# Antibody Fv designs against the Veg protein of Bacillota

Target, Veg protein: MPDYNAIGEIKDSLEQCVGKKIKLKANGGRKKVIEKEGILENTYPSLFIIRVDESSFSQRFTFNYADVLTKTVELTLIDDKQWNLAAK

Starting Fv, numbered sequentially along each chain: VH: QVQLLQGGAGLLKPSETLSLTCAVYGGSISNLDISWIRQPPGKGLEWIGEILGNGNPNYNPSLESRISISVDTSKNQVFLRVRFVTAADTAVYFCSGQSFGGGGIPLLGIWGQGTMVTVSS VL: DIVMTQSPLSLPVTPGEPASISCRSSQSYDWINNTILVVWYLQKPGQAPHLLIYLNSNRASGVPGRFSGSGSGTDFTLKISRVEVEDVGVYYCMQFQVVPYTFGQGTKLEIK

Backbone model:
Amino acid sequence: MPDYNAIGEIKDSLEQCVGKKIKLKANGGRKKVIEKEGILENTYPSLFIIRVDESSFSQRFTFNYADVLTKTVELTLIDDKQWNLAAK
Amino acid sequence: QVQLLQGGAGLLKPSETLSLTCAVYGGSISNLDISWIRQPPGKGLEWIGEILGNGNPNYNPSLESRISISVDTSKNQVFLRVRFVTAADTAVYFCSGQSFGGGGIPLLGIWGQGTMVTVSS
Amino acid sequence: DIVMTQSPLSLPVTPGEPASISCRSSQSYDWINNTILVVWYLQKPGQAPHLLIYLNSNRASGVPGRFSGSGSGTDFTLKISRVEVEDVGVYYCMQFQVVPYTFGQGTKLEIK
């Protein structure tokens, strides 16, 4: 069961990484793993936004902080792997 | 605190190029994504394009062949060009933006004052 | 393109009464319980639009508590619990998730 203190720790960690390039790995169901590279665009009180930029197209993905705890989404810094929230 | 101030004018003939500026005060343009939105008189809002803080543009497909958006970081300004204008391009043009990288301005949370552009028929 | 459809398009109200504006998207934004990026703006007469509600339910700085937003899937709602004369103008919803970003048609709120 997710711990609300652990959600706060994830939020604090992500706030330190705003603006950085990240790899997201999301479970799409039916054993699909969907991988995207983007930028952690912003954090908000209840969610965060990853922007994926392509040559003529941008798309935003939103996740709750609990999605990181449940491993619905896994996040990895691309340029520097100094943090990994998957241990939650 | 961050403010957007628009420049450029206003009265064009068909086939001319529309040129507008959006100047950023109280922050760096590199920390913002800037969109252009237009509104024909008496009608709704249309997003026509953006330039991201890293300098990459995205355009509405309806205008893509005629539009360019660029940035001059030394002047802290964004520029809109729309080529081959017609009367259908008559509208108020707004620049608007949000923070990139944690600056706190939410989604199109700050707007310029608008610039009326009239294309004669 | 994702079409955002507002209802009603014209909304006459008496001051002190509630108001409700609906916005419906032509496609669901729901991908693995993802939160939909719907935003609400008010354009007062002669002004640029200004942000009221972002990310469905968050009030922007300086927006009175009488404004609230909700919704999920394809259906989103802006409510004003008690309309004041200063609330007149045109209300727009917008999706800000996928390029091209698209606005609803606008709902003109007037005092009757």
């Amino acid at each position: 069961m997710p711990d609300y203190n652990a959600i706060g720790e994830i939020k604090d960690s992500l706030e330190q990484c705003v603006g950085k390039k990240i790899k997201l790995k999301a479970n799409g169901g039916r054993k699909k793993v969907i991988e995207k590279e983007g930028i952690l665009e912003n954090t908000y009180p209840s969610l965060f936004i990853i922007r994926v930029d392509e040559s003529s197209f941008s798309q935003r993905f939103t996740f709750n902080y609990a999605d990181v705890l449940t491993k619905t989404v896994e996040l990895t810094l691309i340029d520097d792997k100094q943090w990994n929230l998957a241990a939650k | 605190q961050v403010q957007l101030l628009q420049g450029g004018a206003g009265l064009l003939k068909p086939s001319e190029t529309l040129s507008l500026t959006c100047a950023v005060y109280g922050g760096s343009i590199s920390n913002l994504d800037i969109s252009w939105i237009r509104q024909p008189p008496g009608k709704g809002l249309e997003w026509i394009g953006e330039i991201l803080g890293n300098g990459n543009p995205n355009y509405n497909p309806s205008l893509e062949s005629r539009i360019s958006i660029s940035v001059d970081t030394s002047k802290n300004q964004v520029f809109l060009r729309v080529r081959f204008v017609t009367a259908a391009d008559t509208a108020v043009y707004f620049c608007s933006g949000q923070s990139f990288g944690g600056g706190g301005i939410p989604l199109l949370g700050i707007w310029g004052q608008g610039t009326m552009v009239t294309v004669s028929s | 393109d994702i079409v955002m459809t507002q209802s009603p398009l014209s909304l006459p109200v008496t001051p002190g009464e509630p108001a409700s504006i609906s916005c419906r998207s032509s496609q669901s934004y729901d991908w693995i319980n993802n939160t939909i990026l719907v935003v609400w703006y008010l354009q007062k007469p002669g002004q640029a639009p200004h942000l009221l509600i972002y990310l469905n339910s968050n009030r922007a700085s300086g927006v009175p508590g009488r404004f609230s937003g909700s919704g999920s899937g394809t259906d989103f709602t802006l409510k004003i619990s008690r309309v004041e004369v200063e609330d007149v103008g045109v209300y727009y919803c917008m999706q800000f998730q996928v390029v091209p970003y698209t606005f609803g048609q606008g709902t003109k709120l007037e005092i009757k």

All structures and binding effects are computed predictions, with no experimental measurements behind them.

## Step 1: heavy N54→S

Heavy N54, in CDR-H2, only grazes target D53. With serine, predicted binding is about the same, and the starting design remains the running best. Serine makes no steady contact, while heavy Q98 gains a hydrogen bond to target E41. The original contact probably contributes little.

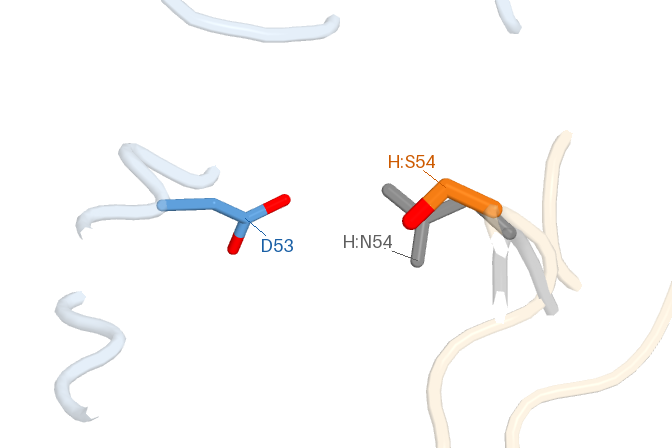
Heavy N54→S near target D53, with the old side chain gray, the new one orange and target residues blue. Throughout, dashed lines are the polar contacts of just the one model drawn; some don't hold up in repeat predictions, and the text doesn't count them.

## Step 2: heavy G53→A + light I32→F + light F96→Y

Heavy G53 has no steady contact, light I32 in CDR-L1 rests on target G28, and light F96 in CDR-L3 lies against target R60. The variant is predicted to bind better and becomes the running best.

Light F32 spreads across target N27, G28, F63 and T72, and light Y96 adds a backbone hydrogen bond to target R60. Heavy A53 stays free, but heavy L52 now meets target D53. The broader aromatic contact may help, although no replacement is isolated.

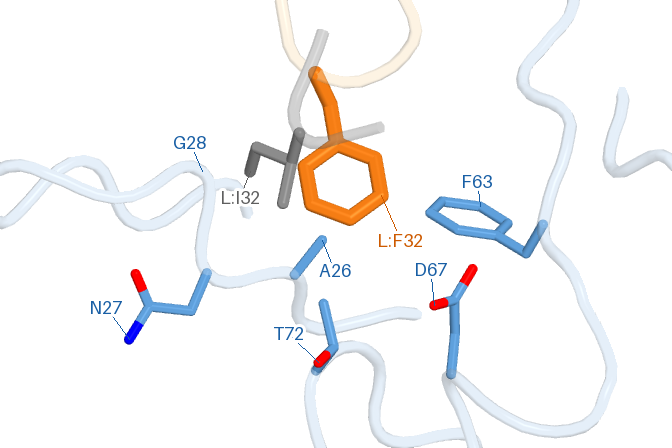
Light I32→F among target N27, G28, F63 and T72.

## Step 3: heavy E50→L + light V98→Y + light V99→N

Heavy E50 brushes target S58. In CDR-L3, light V98 contacts target F57 and Q59, while light V99 contacts target F57 and S58 and shares a backbone hydrogen bond with the latter. Computed binding goes down, and the replacements are dropped.

Heavy L50 has no steady partner, light Y98 hardly reaches target Q59, and light N99 keeps only target F57. A looser hold on this stretch is the likely cost.

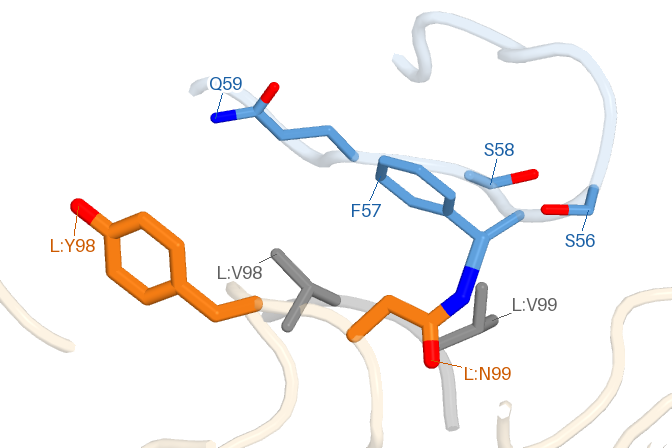
Light V98→Y + V99→N beside target F57, S58 and Q59.

## Step 4: heavy G103→N + light Y54→I

Heavy G103, in CDR-H3, has no steady contact, and framework residue light Y54 lies against target Y44. This design is expected to be a stronger binder and becomes the running best.

Heavy N103 stays free, light I54 only skims target Y44, and light W31 gains target G28. These contacts do not clearly explain the gain.

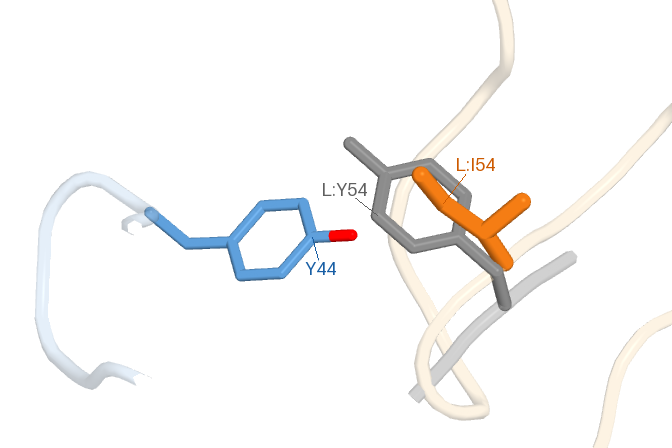
Light Y54→I beside target Y44.

## Step 5: light V99→W

Light V99 contacts target F57 and S58. Tryptophan gives a poorer predicted binder, so valine stays.

The indole adds target S56, and the backbone bond to target S58 survives. However, heavy N58 in CDR-H2 loses its hydrogen bonds to target F57 and S58, and heavy L52 leaves target D53. The bulk probably disturbs the neighboring heavy-chain contacts.

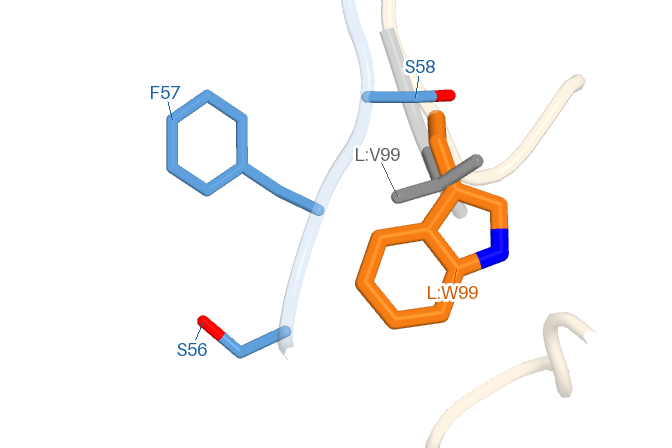
Light V99→W beside target S56, F57 and S58.

## Step 6: heavy L52→R + light V99→L + light Y101→E

Heavy L52 lies against target R51 and D53, light V99 against target F57 and S58, and light Y101 hydrogen-bonds to target R60. Predicted binding is weaker, and the running best stands.

The pose shifts. Salt bridges link heavy R52 to target D53, heavy E50 to target R51, and light E101 to target R60. Yet heavy R52 also approaches the like-charged target R51, light L99 loses target F57, and heavy N58 loses its hydrogen bonds, which together may outweigh the new ion pairs.

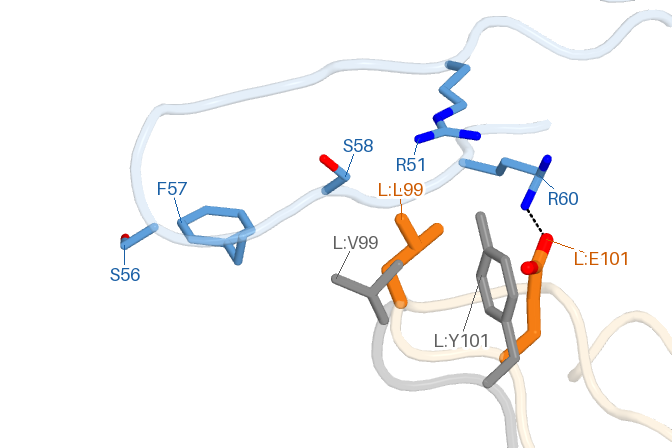
Light V99→L + Y101→E near target R51, F57, S58 and R60.

## Step 7: heavy L52→T + light W31→E

Heavy L52 contacts target R51 and D53, and light W31 covers target G28, K32, I34 and F61. The pair is predicted to bind worse and is discarded.

Heavy T52 retains only target R51, and light E31 only target I34 and F61. Heavy N58, light Y29 and light N34 each lose a hydrogen bond. A carboxylate plausibly suits this largely nonpolar patch poorly, though the threonine may share the cost.

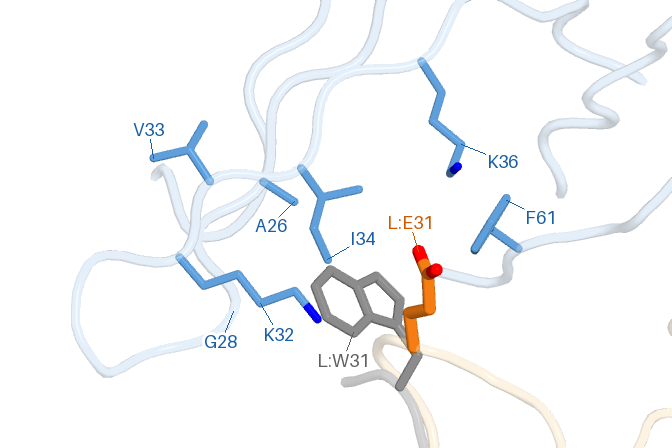
Light W31→E near target G28, K32, I34 and F61.

## Step 8: light V99→T

Light V99 rests on target F57 and S58, bonded to the latter through its backbone. With threonine, computed binding goes up, making this the running best.

The backbone bond remains, and the hydroxyl adds another to the backbone of target S58, although light T99 and V98 no longer rest on target F57. Threonine probably succeeds by supplying a polar partner within valine's compact, branched shape.

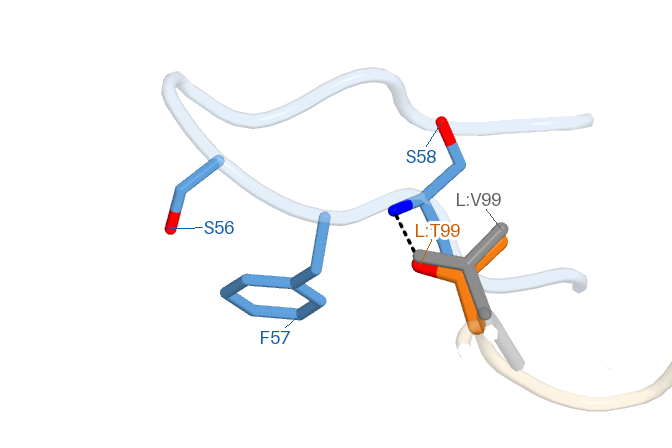
Light V99→T beside target S56, F57 and S58.

## Step 9: heavy G102→P

Heavy G102, in CDR-H3, has no steady target contact. Proline leaves computed binding essentially level and is not kept. It too stays free, while heavy F100 gains target R51. The loop appears to tolerate a more rigid residue here.

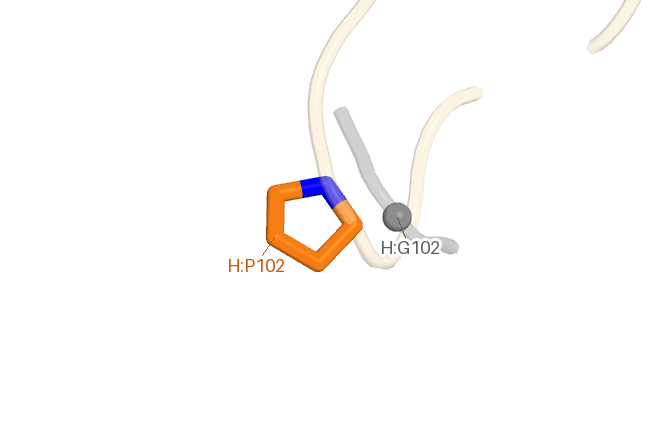
Heavy G102→P, with no target residue close enough to draw.

## Step 10: heavy N54→S + heavy G102→P + heavy G104→Q

Heavy N54 grazes target D53, and neither glycine has a steady partner. Predicted binding is little changed, so the running best stays. Heavy Q104 hydrogen-bonds to target N42 and light N58 reaches target Y44, but these additions seem to be worth little overall.

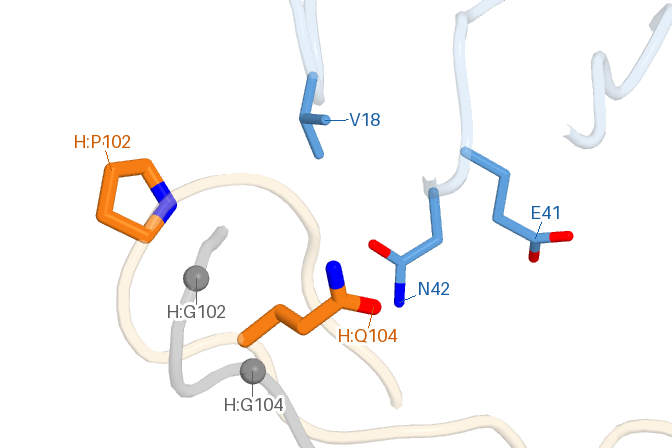
Heavy G102→P + G104→Q near target V18, E41 and N42.

## Step 11: heavy N54→S + light Q97→V

Heavy N54 skims target D53, while light Q97 bonds to the backbone of target R60 through both backbone and side chain. The variant is predicted to bind about as well and is set aside. Light V97 keeps the backbone pairing, suggesting that the side-chain bond is dispensable.

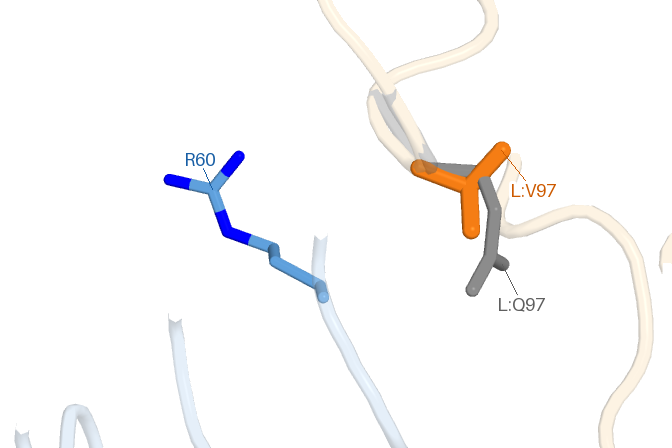
Light Q97→V beside target R60.

## Step 12: heavy L52→Q + light Y29→D

Heavy L52 contacts target D53, and light Y29 hydrogen-bonds to target Q59. Computed binding holds roughly steady, and neither replacement is kept. Heavy Q52 touches target R51 and bonds to target D53 and S58, whereas light D29 has no steady partner. Gains and losses may cancel.

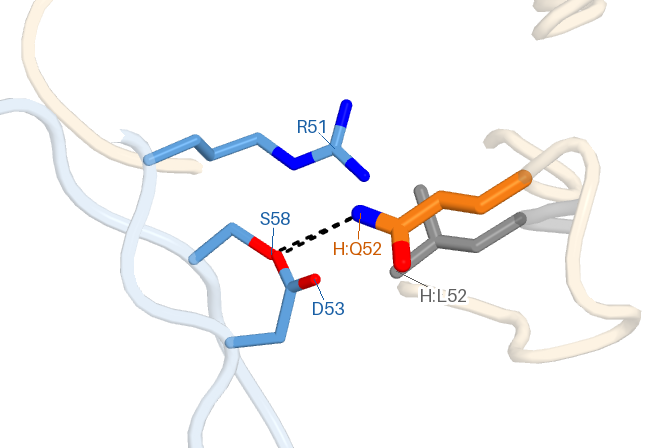
Heavy L52→Q among target R51, D53 and S58.

## Step 13: heavy D33→Q + light W31→I

Heavy D33, in CDR-H1, forms a salt bridge with target R51, and light W31 covers target G28, I34 and F61. The result is a comparable predicted binder, leaving the running best in place.

Heavy Q33 hydrogen-bonds to target R51, and light I31 retains only target F61. New backbone bonds, from heavy G101 to target E41 and N42 and from heavy A53 to target L85, may compensate.

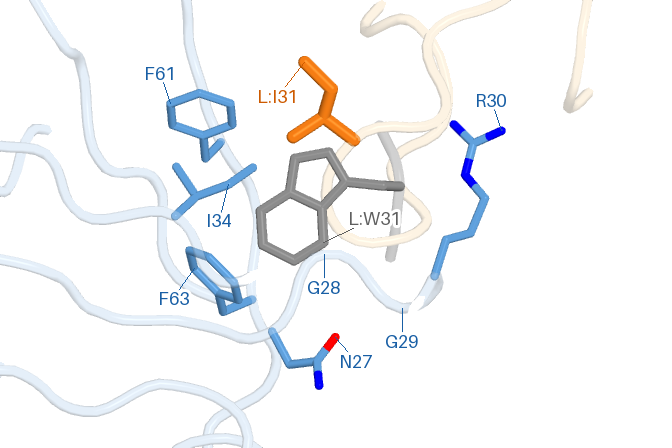
Light W31→I near target G28, I34 and F61.

## Step 14: heavy L52→D + light N33→L + light N34→T

Heavy L52 contacts target D53, while both CDR-L1 asparagines lack steady partners. This variant is expected to be a weaker binder and is dropped.

Light T34 bonds to the backbone of target T62, and light L33 stays free. Heavy D52 sits near the like-charged target D53, and heavy N58 loses target F57. Repulsion is a plausible contributor.

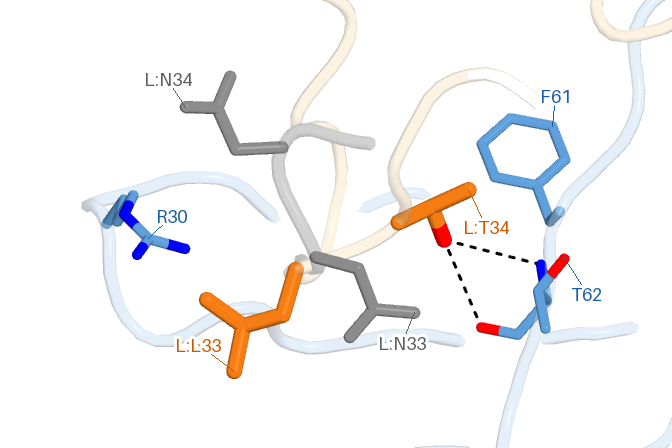
Light N33→L + N34→T near target R30, F61 and T62, with the old binder laid onto the new pose.

## Step 15: light N33→G + light Y96→F

Light N33 has no steady contact, and light Y96 lies against target R60 and bonds to it through the backbone. Computed binding goes down, so both residues stay. Light F96 keeps both interactions and light G33 makes none, leaving the decline unexplained by the contacts.

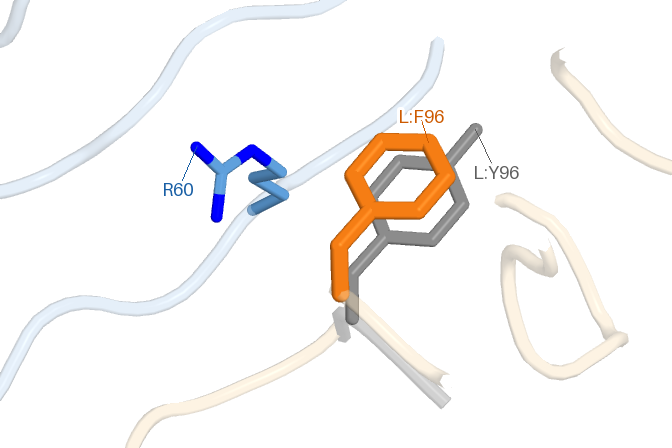
Light Y96→F beside target R60.

## Step 16: light W31→Y + light F32→I + light V98→F

Light W31 covers target G28, I34 and F61, light F32 spans target A26 to G28, F63 and T72, and light V98 touches target Q59. Predicted binding is about equal, and the running best is retained.

Light Y31 keeps target I34 and bonds to the backbones of target A26 and K32, possibly offsetting the smaller reach of light I32, which keeps target G28, F63 and T72. Light F98 still meets target Q59.

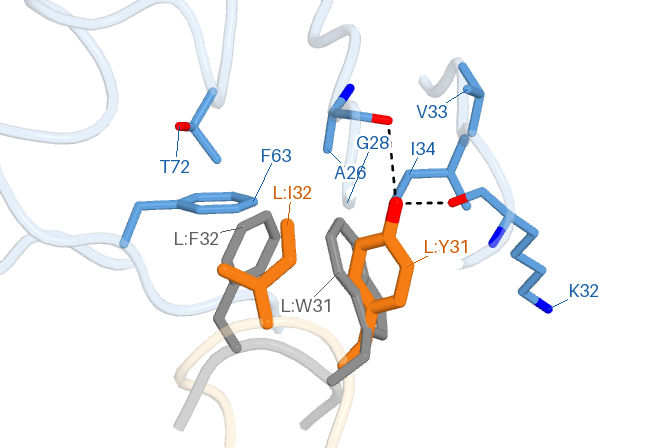
Light W31→Y + F32→I near target A26, G28, K32, I34, F63 and T72.

## Step 17: heavy D33→T + light D30→N + light Y101→S

Heavy D33 pairs with target R51, light D30 has no steady contact, and light Y101 bonds to target R60. The design is a poorer predicted binder and is discarded.

Heavy T33 scarcely reaches target R51, and light N30 and S101 have no steady partners. The shorter reach toward both arginines is the likely cause.

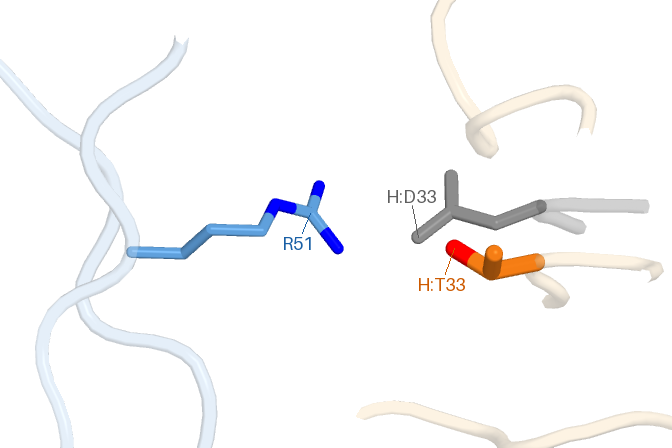
Heavy D33→T beside target R51.

## Step 18: light Y29→H + light N33→Q + light Y101→R

Light Y29 and Y101 hydrogen-bond to target Q59 and R60, respectively, while light N33 is free. Predicted binding is much weaker, and the running best stands.

Light Q33 gains target T62, but both tyrosine bonds vanish and light R101 lies close to target R60. Repulsion between the arginines probably compounds the losses.

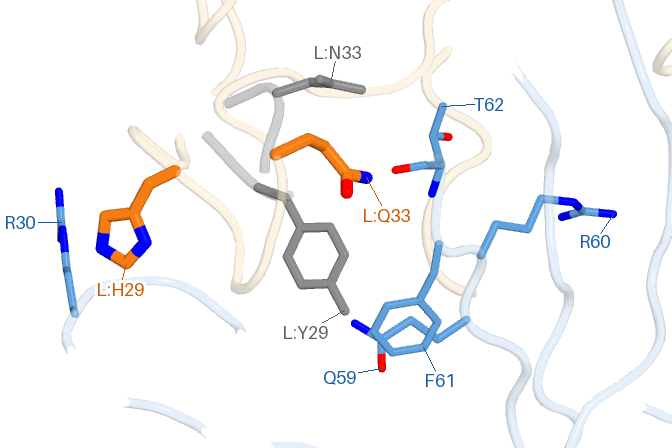
Light Y29→H + N33→Q near target Q59, R60 and T62.

## Final design

The best design comes from step 8 and carries heavy G53→A + G103→N and light I32→F + Y54→I + F96→Y + V99→T. It is predicted to bind far better than the starting Fv, with a confidently modelled interface.

Final sequence: VH: QVQLLQGGAGLLKPSETLSLTCAVYGGSISNLDISWIRQPPGKGLEWIGEILANGNPNYNPSLESRISISVDTSKNQVFLRVRFVTAADTAVYFCSGQSFGGNGIPLLGIWGQGTMVTVSS VL: DIVMTQSPLSLPVTPGEPASISCRSSQSYDWFNNTILVVWYLQKPGQAPHLLIILNSNRASGVPGRFSGSGSGTDFTLKISRVEVEDVGVYYCMQYQVTPYTFGQGTKLEIK

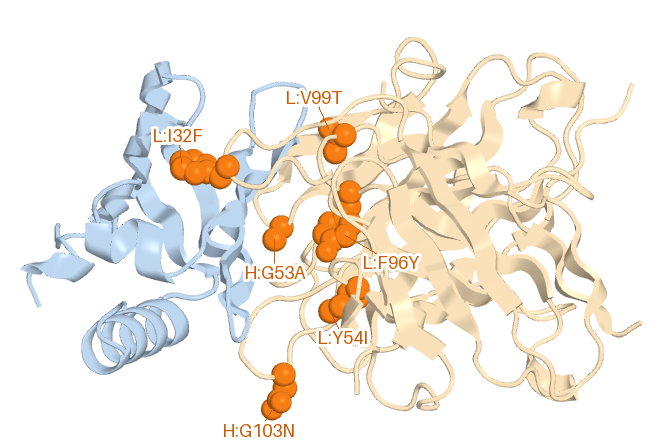
The final complex, with the target pale blue, the binder pale orange and side chains that differ from the start as orange spheres.

## What the predictions favor

Target F57 to R60 forms the core of the interface. The predictions favor small, hydroxyl-bearing threonine at light 99, backbone pairing at light 97, and preserved hydrogen bonds from heavy N58. Around target R60, they favor tyrosines at light 96 and 101, though these were only varied alongside other replacements.

Target G28, I34, F61 and F63 suit aromatic or other hydrophobic side chains at light 31 and 32. Target R51 suits a hydrogen-bonding partner at heavy 33, aspartate or glutamine. Heavy 52, beside the oppositely charged target R51 and D53, appears best served by uncharged leucine or glutamine.

The clearest thing to avoid is bulk at light 99. Combined replacements also argue against charge at heavy 52, an acid at light 31, and a short or charged side chain at light 101, especially arginine facing target R60.